# Mutating an antibody Fv against arsenate reductase

The target is an arsenate reductase (glutaredoxin) from the Bacteroidota/Chlorobiota group: MLKIYHNPRCAKSRAGLKYLQDKGLEPEIRLYLKEEFTESELADVLMRMNKAPQEIIRTQEKIYKTNFKGKNFNRDEWIKILIEYPKLIQRPIVVSKHKAIFADPAENMEEIF

The starting Fv: VH: QVQLQQSGPGLVKPSGTLSLTCAVSGASIDSKYTYSWVRQSPGRGLEWIGGIKDARNTKYSPSLKSRVTMSVDQPKNQFSLHLTSVTAADTAVYYCARNRSVNVYWGQGTLVTVSS VL: DIQLTQSPSSLSVSVGDRVTITCRASQAIDIYLAWYQQKPGKAPKLLLYAASSLKSGVPSRFSGSGSGTDFTLTISSLQPEDFATYYCQHLDKKWFFGGGTKVEIK

Predicted structure:
């Protein structure tokens, strides 16, 4: 099943969803800022992306710079931090059966199909 | 395709217990989803009753929580609603739903009348 | 608890009319508001989420706006199939609904 981790306030996220809809696809829409990730869910997404948690952080966010920049955390600790501060997560993320990818630019999703 | 099929008696006596079951097909019950009940009466519109993910994750409407319980029967792939001490004010069409964020599947609705 | 107040409670309108329905939240809910359409004897159907985002398959004559406490659903040119009751709903773990707006043929 196709899934998009979506922030409706974000133009990049809206563009990713529009790209899927223009292709006639109906992804499951995950409003992750309103309904939090579980630890197992985020761990699974990172595995499908083949990325460490640090690689999906929006490092321009003030809370990252203030509270987390330059600190060492292990994988499980970073996952918990991202769940607590979901605005830190890059978006949109599109998940297919076996893969996940950042869909910015939206055309990146052609690699997932 | 996920489908929800409701069952349960359409008539309940005052002070009795309203019991409804929602059978899920096309997918297994999974705690990442919320299994919800909503009712609708002419004077009140749509009213959320509660939602359950699993035995440890249940939320009820504050106005009903003293009289309502929900449960999941994993082997039967069903979830259920029980509302105790019913009165005529509980007469409504009851809907079950499965949701995650904005992705919602609805049951067909069951009219339950509370009457002697 | 969030209370949602819809206005008006009913409308008598003609095919082709522009229809506007409002929903006000008792406290700020950002953009986390959904709009549902319900026809007699049927379960509610989600039209819009996050104030202005259309569900797939919903005609473009439906639009939504607002954030904070004030939200609007607009039907730009009413069609015969749009006669229904419309509900706003707070997108949350607890589903608080508005009282509904019945859109009827004049």
């Amino acid at each position: 099943m196709l899934k998009i981790y979506h922030n409706p306030r974000c133009a990049k996220s809206r563009a990713g969803l529009k790209y899927l809809q223009d292709k006639g696809l109906e992804p499951e829409i995950r409003l992750y800022l309103k309904e939090e990730f579980t630890e197992s869910e985020l761990a699974d997404v990172l595995m499908r992306m083949n990325k460490a948690p640090q690689e999906i952080i929006r490092t321009q966010e003030k809370i990252y710079k203030t509270n987390f920049k330059g600190k060492n955390f292990n994988r499980d600790e970073w996952i918990k931090i991202l769940i607590e501060y979901p605005k830190l997560i890059q978006r949109p993320i599109v998940v297919s059966k076996h893969k996940a990818i950042f869909a910015d630019p939206a055309e990146n999703m052609e690699e997932i199909f | 395709q996920v489908q929800l099929q409701q069952s349960g008696p359409g008539l309940v006596k005052p002070s009795g217990t309203l019991s409804l079951t929602c059978a899920v097909s096309g997918a297994s019950i999974d705690s990442k989803y919320t299994y919800s009940w909503v009712r609708q009466s002419p004077g009140r519109g749509l009213e959320w009753i509660g939602g359950i993910k699993d035995a440890r994750n249940t939320k009820y409407s504050p106005s009903l929580k003293s009289r309502v319980t929900m449960s999941v029967d994993q082997p039967k792939n069903q979830f259920s609603l029980h509302l105790t001490s019913v009165t005529a004010a509980d007469t409504a069409v009851y809907y079950c739903a499965r949701n995650r964020s904005v992705n919602v599947y609805w049951g067909q609705g069951t009219l339950v009348t509370v009457s002697s | 608890d969030i209370q949602l107040t819809q206005s008006p409670s009913s409308l008598s309108v003609s095919v082709g009319d522009r229809v506007t329905i409002t929903c006000r939240a008792s406290q700020a809910i950002d953009i986390y508001l959904a709009w549902y359409q319900q026809k007699p004897g049927k379960a509610p159907k989600l039209l819009l989420y996050a104030a202005s985002s259309l569900k797939s398959g919903v005609p473009s004559r439906f639009s939504g706006s607002g954030s904070g406490t004030d939200f609007t659903l607009t039907i730009s040119s009413l069609q015969p199939e749009d006669f229904a009751t419309y509900y706003c709903q707070h997108l949350d773990k607890k589903w608080f609904f508005g009282g509904g707006t019945k859109v009827e043929i004049k």

The site includes the target's Glu28–Arg30 strand, loops bearing Pro8, Arg9, Glu26 and Leu31–Glu35, and helical Gln21. Antibody residues are marked VH or VL and numbered sequentially along each chain; unmarked residues are the target's. All structures and binding effects here are computed, not measured.

## VL tyrosine 32 to serine

Can a small polar residue replace this CDR-L1 ring?

Result: Predicted affinity decreases sharply. The tyrosine rests against target Lys34, whereas the serine mutant cannot be placed reliably. Serine probably offers too little surface to lysine's long hydrocarbon stem.

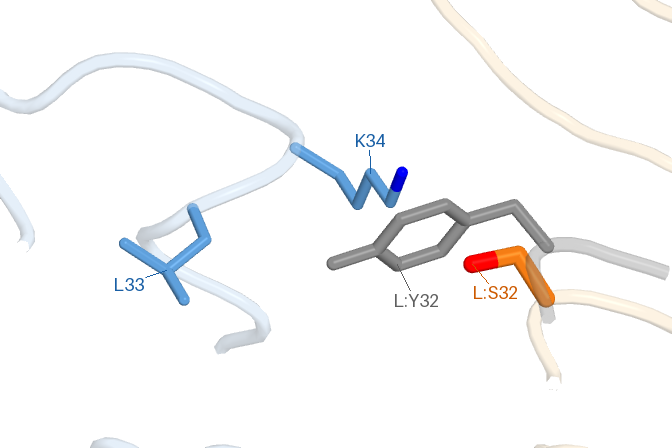
VL tyrosine 32 to serine near Leu33 and Lys34, with the old side chain gray, the new orange and target residues blue. Here and below, any dashes link polar atoms that lie close in one sampled model; the text counts only contacts that most of the models share.

## VL tyrosine 32 to tryptophan, VL serine 56 to asparagine

What do a larger ring and a CDR-L2 amide do together?

Result: The modelled interface improves, and this mutant becomes the current lead. Tryptophan keeps the Lys34 contact, while asparagine preserves serine's hydrogen bond to Glu26 and also reaches Gln21. Either mutation could be responsible.

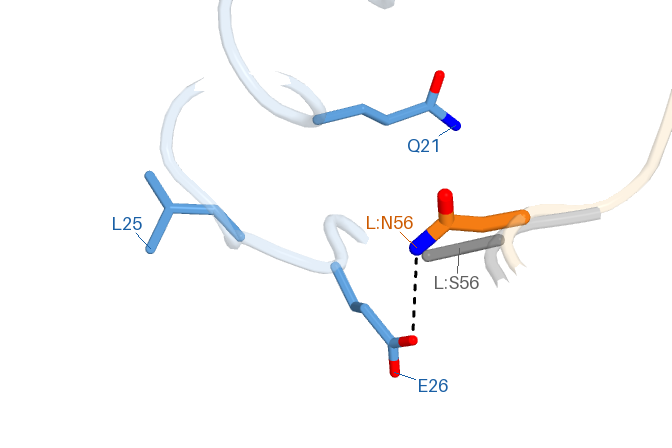
VL serine 56 to asparagine, with target Gln21, Leu25 and Glu26.

## VL tryptophan 32 to valine

Is a compact hydrophobic residue enough here?

Result: This is a far poorer predicted binder. Tryptophan lies against Lys34, but valine yields no dependable binding arrangement, suggesting that hydrophobicity without a broad ring is insufficient.

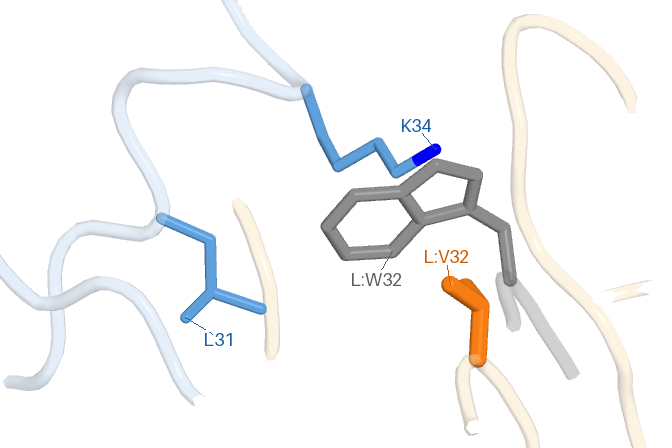
VL tryptophan 32 to valine, with target Leu31 and Lys34.

## VL leucine 91 to aspartate

How does CDR-L3 take an additional acid?

Result: The modelled interaction gets much stronger, making this the current lead. The backbone hydrogen bond to Lys34 persists while other contacts shift. VH Tyr33 meets Glu28, VH Arg100 pairs with Glu35, and VH Lys32 nears the like-charged Lys3. VH Ser101 loses its hydrogen bonds to Glu35, and VL Asp92 its salt bridge to Lys34. An acid plausibly suits the nearby lysine, though it forms no salt bridge in this model.

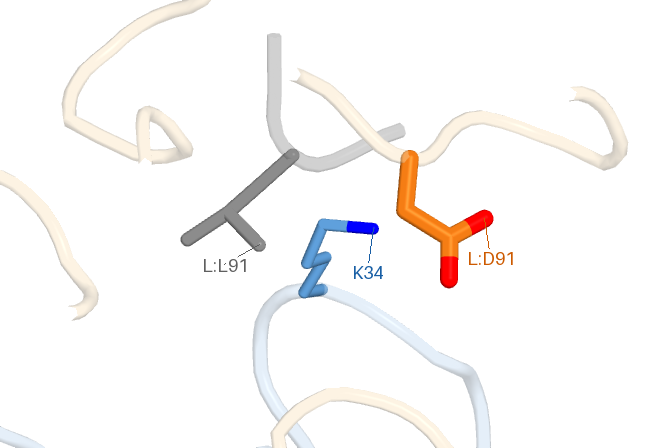
VL leucine 91 to aspartate, with target Lys34.

## VH valine 102 to isoleucine, VL asparagine 56 to glutamine

What happens when each side chain gains a carbon?

Result: Predicted affinity is essentially unchanged, so the current lead stays. Isoleucine, in CDR-H3, touches Ile29 as valine does. Glutamine keeps Gln21 but hydrogen-bonds to the Leu25 backbone instead of Glu26, and VH Tyr33 loses Glu28. Opposing effects may cancel.

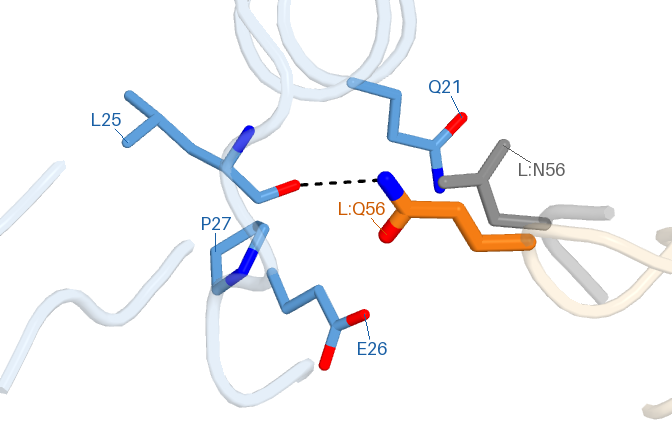
VL asparagine 56 to glutamine, with target Gln21, Leu25, Glu26 and Pro27.

## VH lysine 59 to tyrosine

Does a CDR-H2 position without steady target contact matter?

Result: The mutation is predicted to boost binding and joins the current lead. Tyrosine makes no lasting contact either, but VL Asp91 now forms a salt bridge with Lys34. The effect seems indirect, and the contacts do not reveal its route.

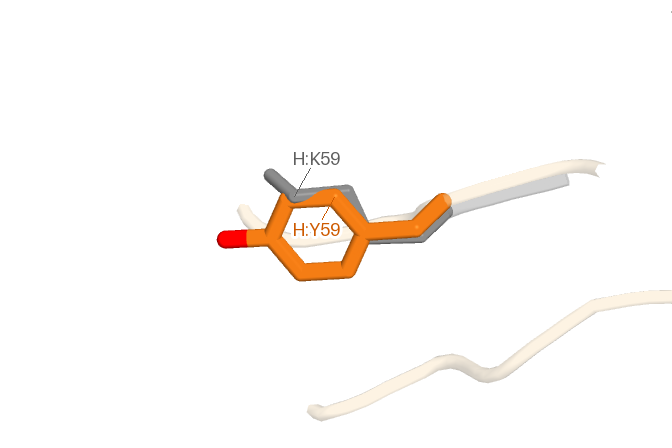
VH lysine 59 to tyrosine, with no target residue close enough to draw.

## VL aspartate 30 to isoleucine

Can a hydrophobic residue stand in for this CDR-L1 acid?

Result: The modelled interface deteriorates. Aspartate forms a salt bridge with Arg9, which isoleucine only grazes. The lost charge pairing is the likely cost.

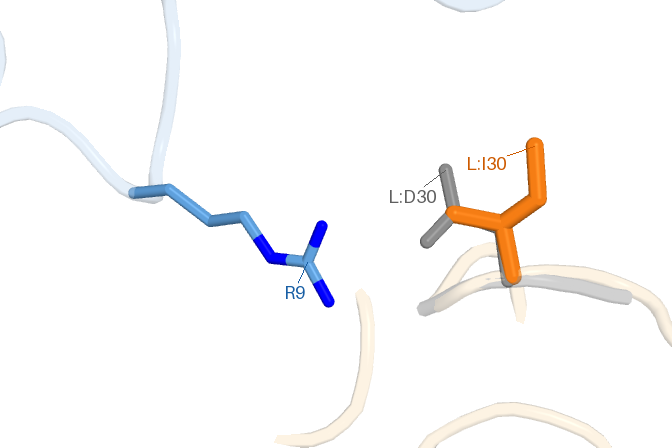
VL aspartate 30 to isoleucine, with target Arg9.

## VH valine 102 to lysine, VH asparagine 103 to lysine

How do two lysines fare in CDR-H3, near target Glu28?

Result: Predicted affinity decreases steeply. In the current lead, both positions touch Ile29, and the asparagine also meets Glu28 and hydrogen-bonds to the Ile29 backbone. The mutant has no trustworthy placement. Long, charged side chains may fit this strand badly, but neither can be blamed alone.

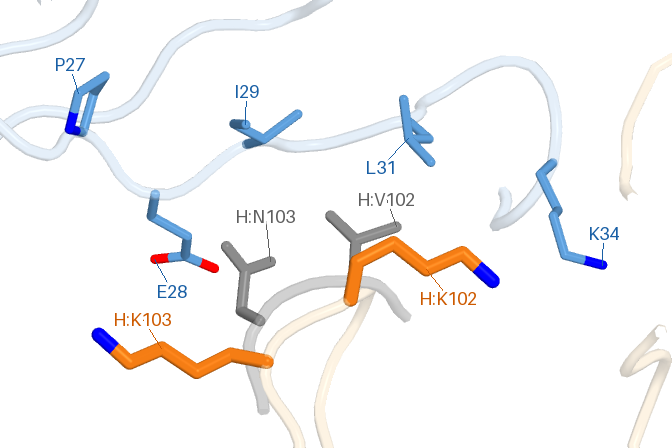
VH valine 102 and asparagine 103 to lysine, with target Pro27, Glu28, Ile29, Leu31 and Lys34.

## VL tryptophan 32 to tyrosine

What does restoring the original ring do?

Result: The modelled interaction gets weaker. In the current lead, tryptophan spans Pro8, Leu31, Leu33 and Lys34. Tyrosine reaches only Lys34, and the VL Asp91 salt bridge disappears. The double ring apparently covers this patch better.

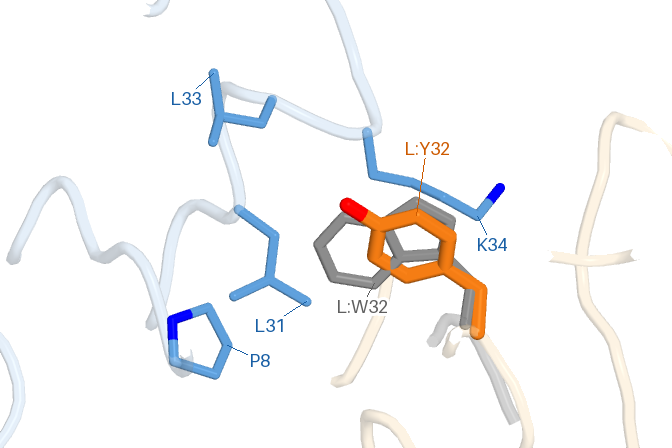
VL tryptophan 32 to tyrosine, with target Pro8, Leu31, Leu33 and Lys34.

## VH asparagine 103 to tryptophan

What does a large ring do beside the target's strand?

Result: This mutant is a poorer predicted binder. Tryptophan keeps Glu28 and Ile29 and adds Pro27, but its hydrogen bond goes to the backbone of Pro27 instead of Ile29. VH Ser101 gains contact with Leu31, while VL Asp91 loses its backbone bond to Lys34. The extra surface seemingly fails to repay the displaced bonds.

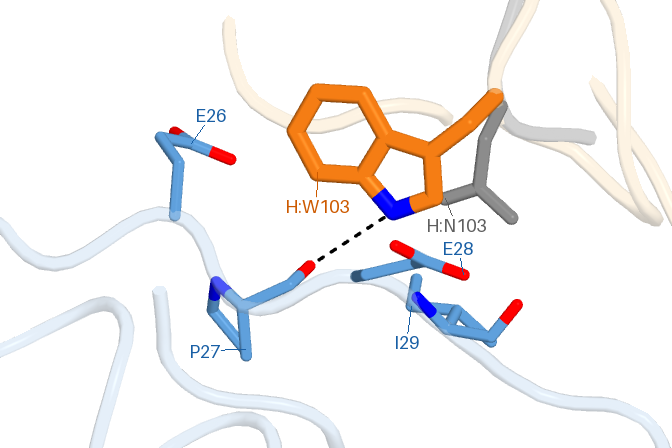
VH asparagine 103 to tryptophan, with target Glu26, Pro27, Glu28 and Ile29.

## VL aspartate 91 to phenylalanine

Would an aromatic residue serve on this side of Lys34?

Result: The modelled interface deteriorates greatly. The backbone hydrogen bond survives, but this position's salt bridge goes, as does VH Tyr33's packing against Glu28. New pairings of VL Asp92 with Lys34 and VH Arg100 with Glu41 do not compensate. With both leucine and phenylalanine trailing aspartate, the position appears to favor negative charge.

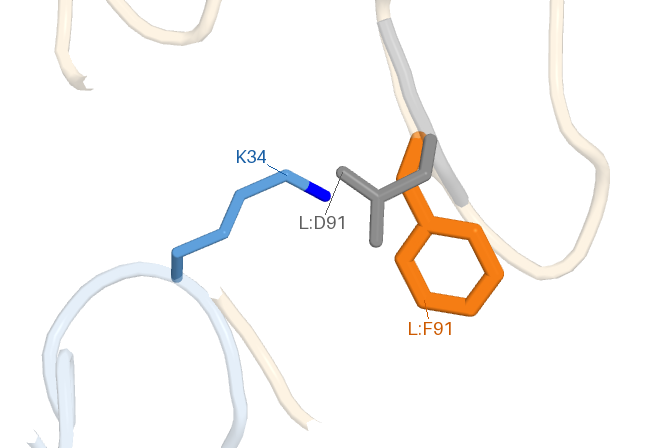
VL aspartate 91 to phenylalanine, with target Lys34.

## VL tyrosine 49 to glutamate

Can this framework position carry a charge?

Result: The mutation is predicted to diminish binding substantially. Tyrosine leans on Ile29, while glutamate holds no steady contact. A carboxylate is probably a poor partner for this nonpolar side chain.

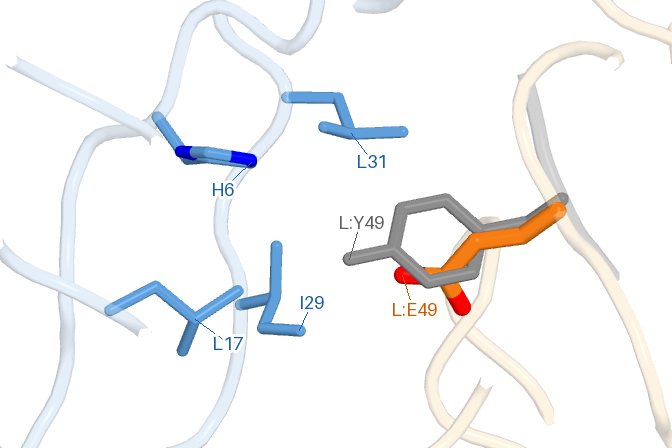
VL tyrosine 49 to glutamate, with target His6, Leu17, Ile29 and Leu31.

## VL tryptophan 32 to tyrosine, VL asparagine 56 to serine

What if both positions revert together?

Result: The modelled interaction gets much weaker. Tyrosine again retains only Lys34, and the VL Asp91 salt bridge is lost. Serine still touches Gln21 and hydrogen-bonds to Glu26, but lies less closely against the latter. The drop exceeds that for tyrosine alone, suggesting that asparagine contributes too.

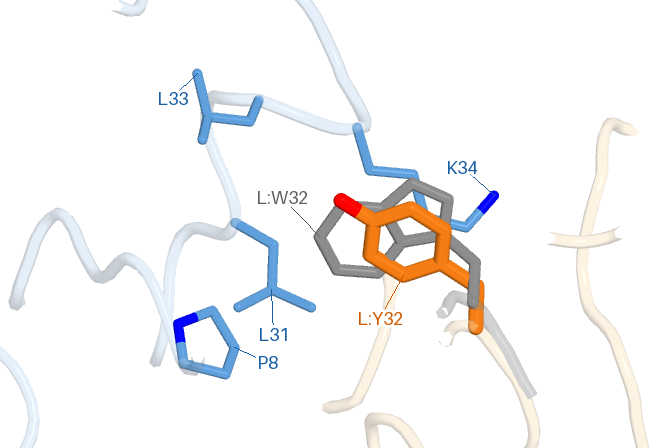
VL tryptophan 32 to tyrosine, with target Pro8, Leu31, Leu33 and Lys34.

## VH tyrosine 33 to leucine

Can an aliphatic side chain do this CDR-H1 tyrosine's job?

Result: Predicted affinity decreases. Tyrosine both lies against Glu28 and hydrogen-bonds to it, whereas leucine, with no side-chain donor, does neither. VH Lys32 moves away from the like-charged Lys3, evidently without making up the loss.

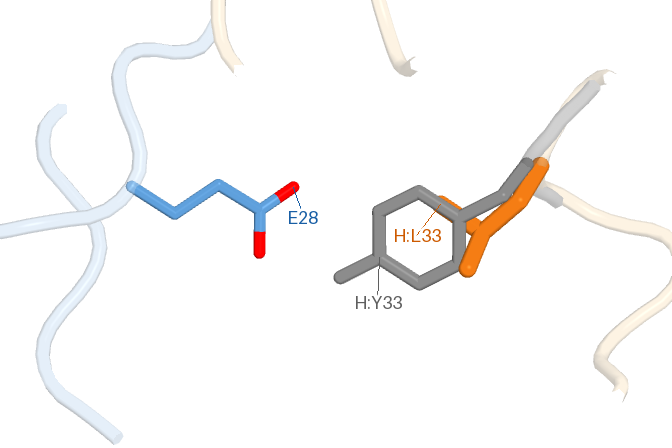
VH tyrosine 33 to leucine, with target Glu28.

## VH tyrosine 33 to proline

How does a rigid residue behave at the same position?

Result: Proline is predicted to diminish binding. It also loses Glu28, which pairs instead with VH Arg100 as that arginine gives up its packing against Arg30. Both substitutions point to the value of tyrosine's reach and hydroxyl.

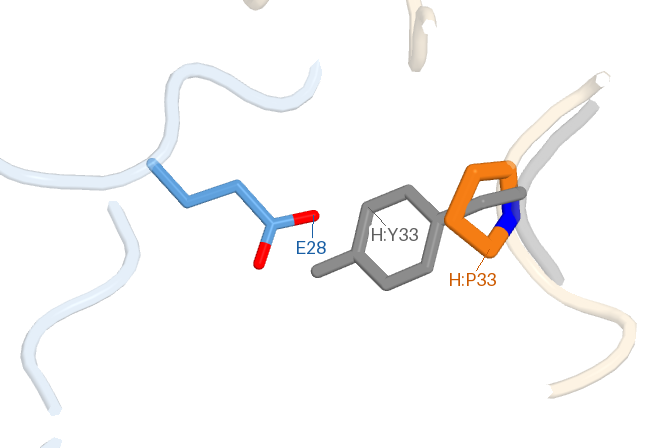
VH tyrosine 33 to proline, with target Glu28.

## VL tryptophan 32 to arginine

Can arginine's flat, charged tip substitute for the ring?

Result: The mutant is a much poorer predicted binder. Tryptophan's hold on Pro8, Leu31, Leu33 and Lys34 gives way to an uncertain placement. Positive charge likely suits neither the nonpolar patch nor the lysine.

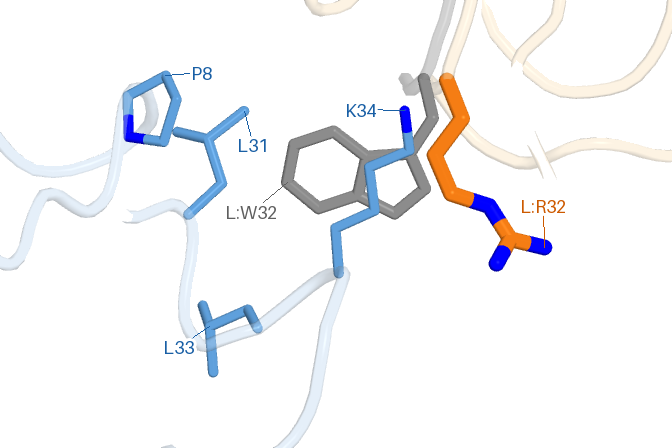
VL tryptophan 32 to arginine, laid onto the earlier design's pose, with target Pro8, Leu31, Leu33 and Lys34.

## What this target wants

The best design carries VH Tyr59 and VL Trp32, Asn56 and Asp91. It is a far better predicted binder than the starting Fv, with a confidently modelled interface.

Its sequence: VH: QVQLQQSGPGLVKPSGTLSLTCAVSGASIDSKYTYSWVRQSPGRGLEWIGGIKDARNTYYSPSLKSRVTMSVDQPKNQFSLHLTSVTAADTAVYYCARNRSVNVYWGQGTLVTVSS VL: DIQLTQSPSSLSVSVGDRVTITCRASQAIDIWLAWYQQKPGKAPKLLLYAASSLKNGVPSRFSGSGSGTDFTLTISSLQPEDFATYYCQHDDKKWFFGGGTKVEIK

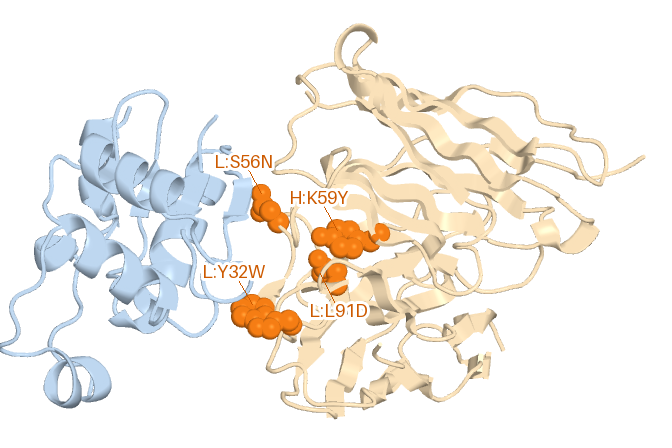
The final complex, with the target pale blue, the Fv pale orange and the mutated side chains as orange spheres.

The predictions favor a broad aromatic ring at VL 32, covering Pro8, Leu31, Leu33 and Lys34, and acids at VL 91 and VL 30, facing Lys34 and Arg9. Along the target's strand, they favor VL Tyr49 and a compact hydrophobic residue at VH 102 against Ile29, VH Asn103 bonding to its backbone, and VH Tyr33 bonding to Glu28. An amide suits VL 56 near Gln21 and Glu26, and tyrosine at VH 59 seems to help indirectly.

They disfavor small or positive residues at VL 32, hydrophobic replacements for the two acids, glutamate at VL 49, leucine or proline at VH 33, tryptophan at VH 103, and paired lysines at VH 102 and 103.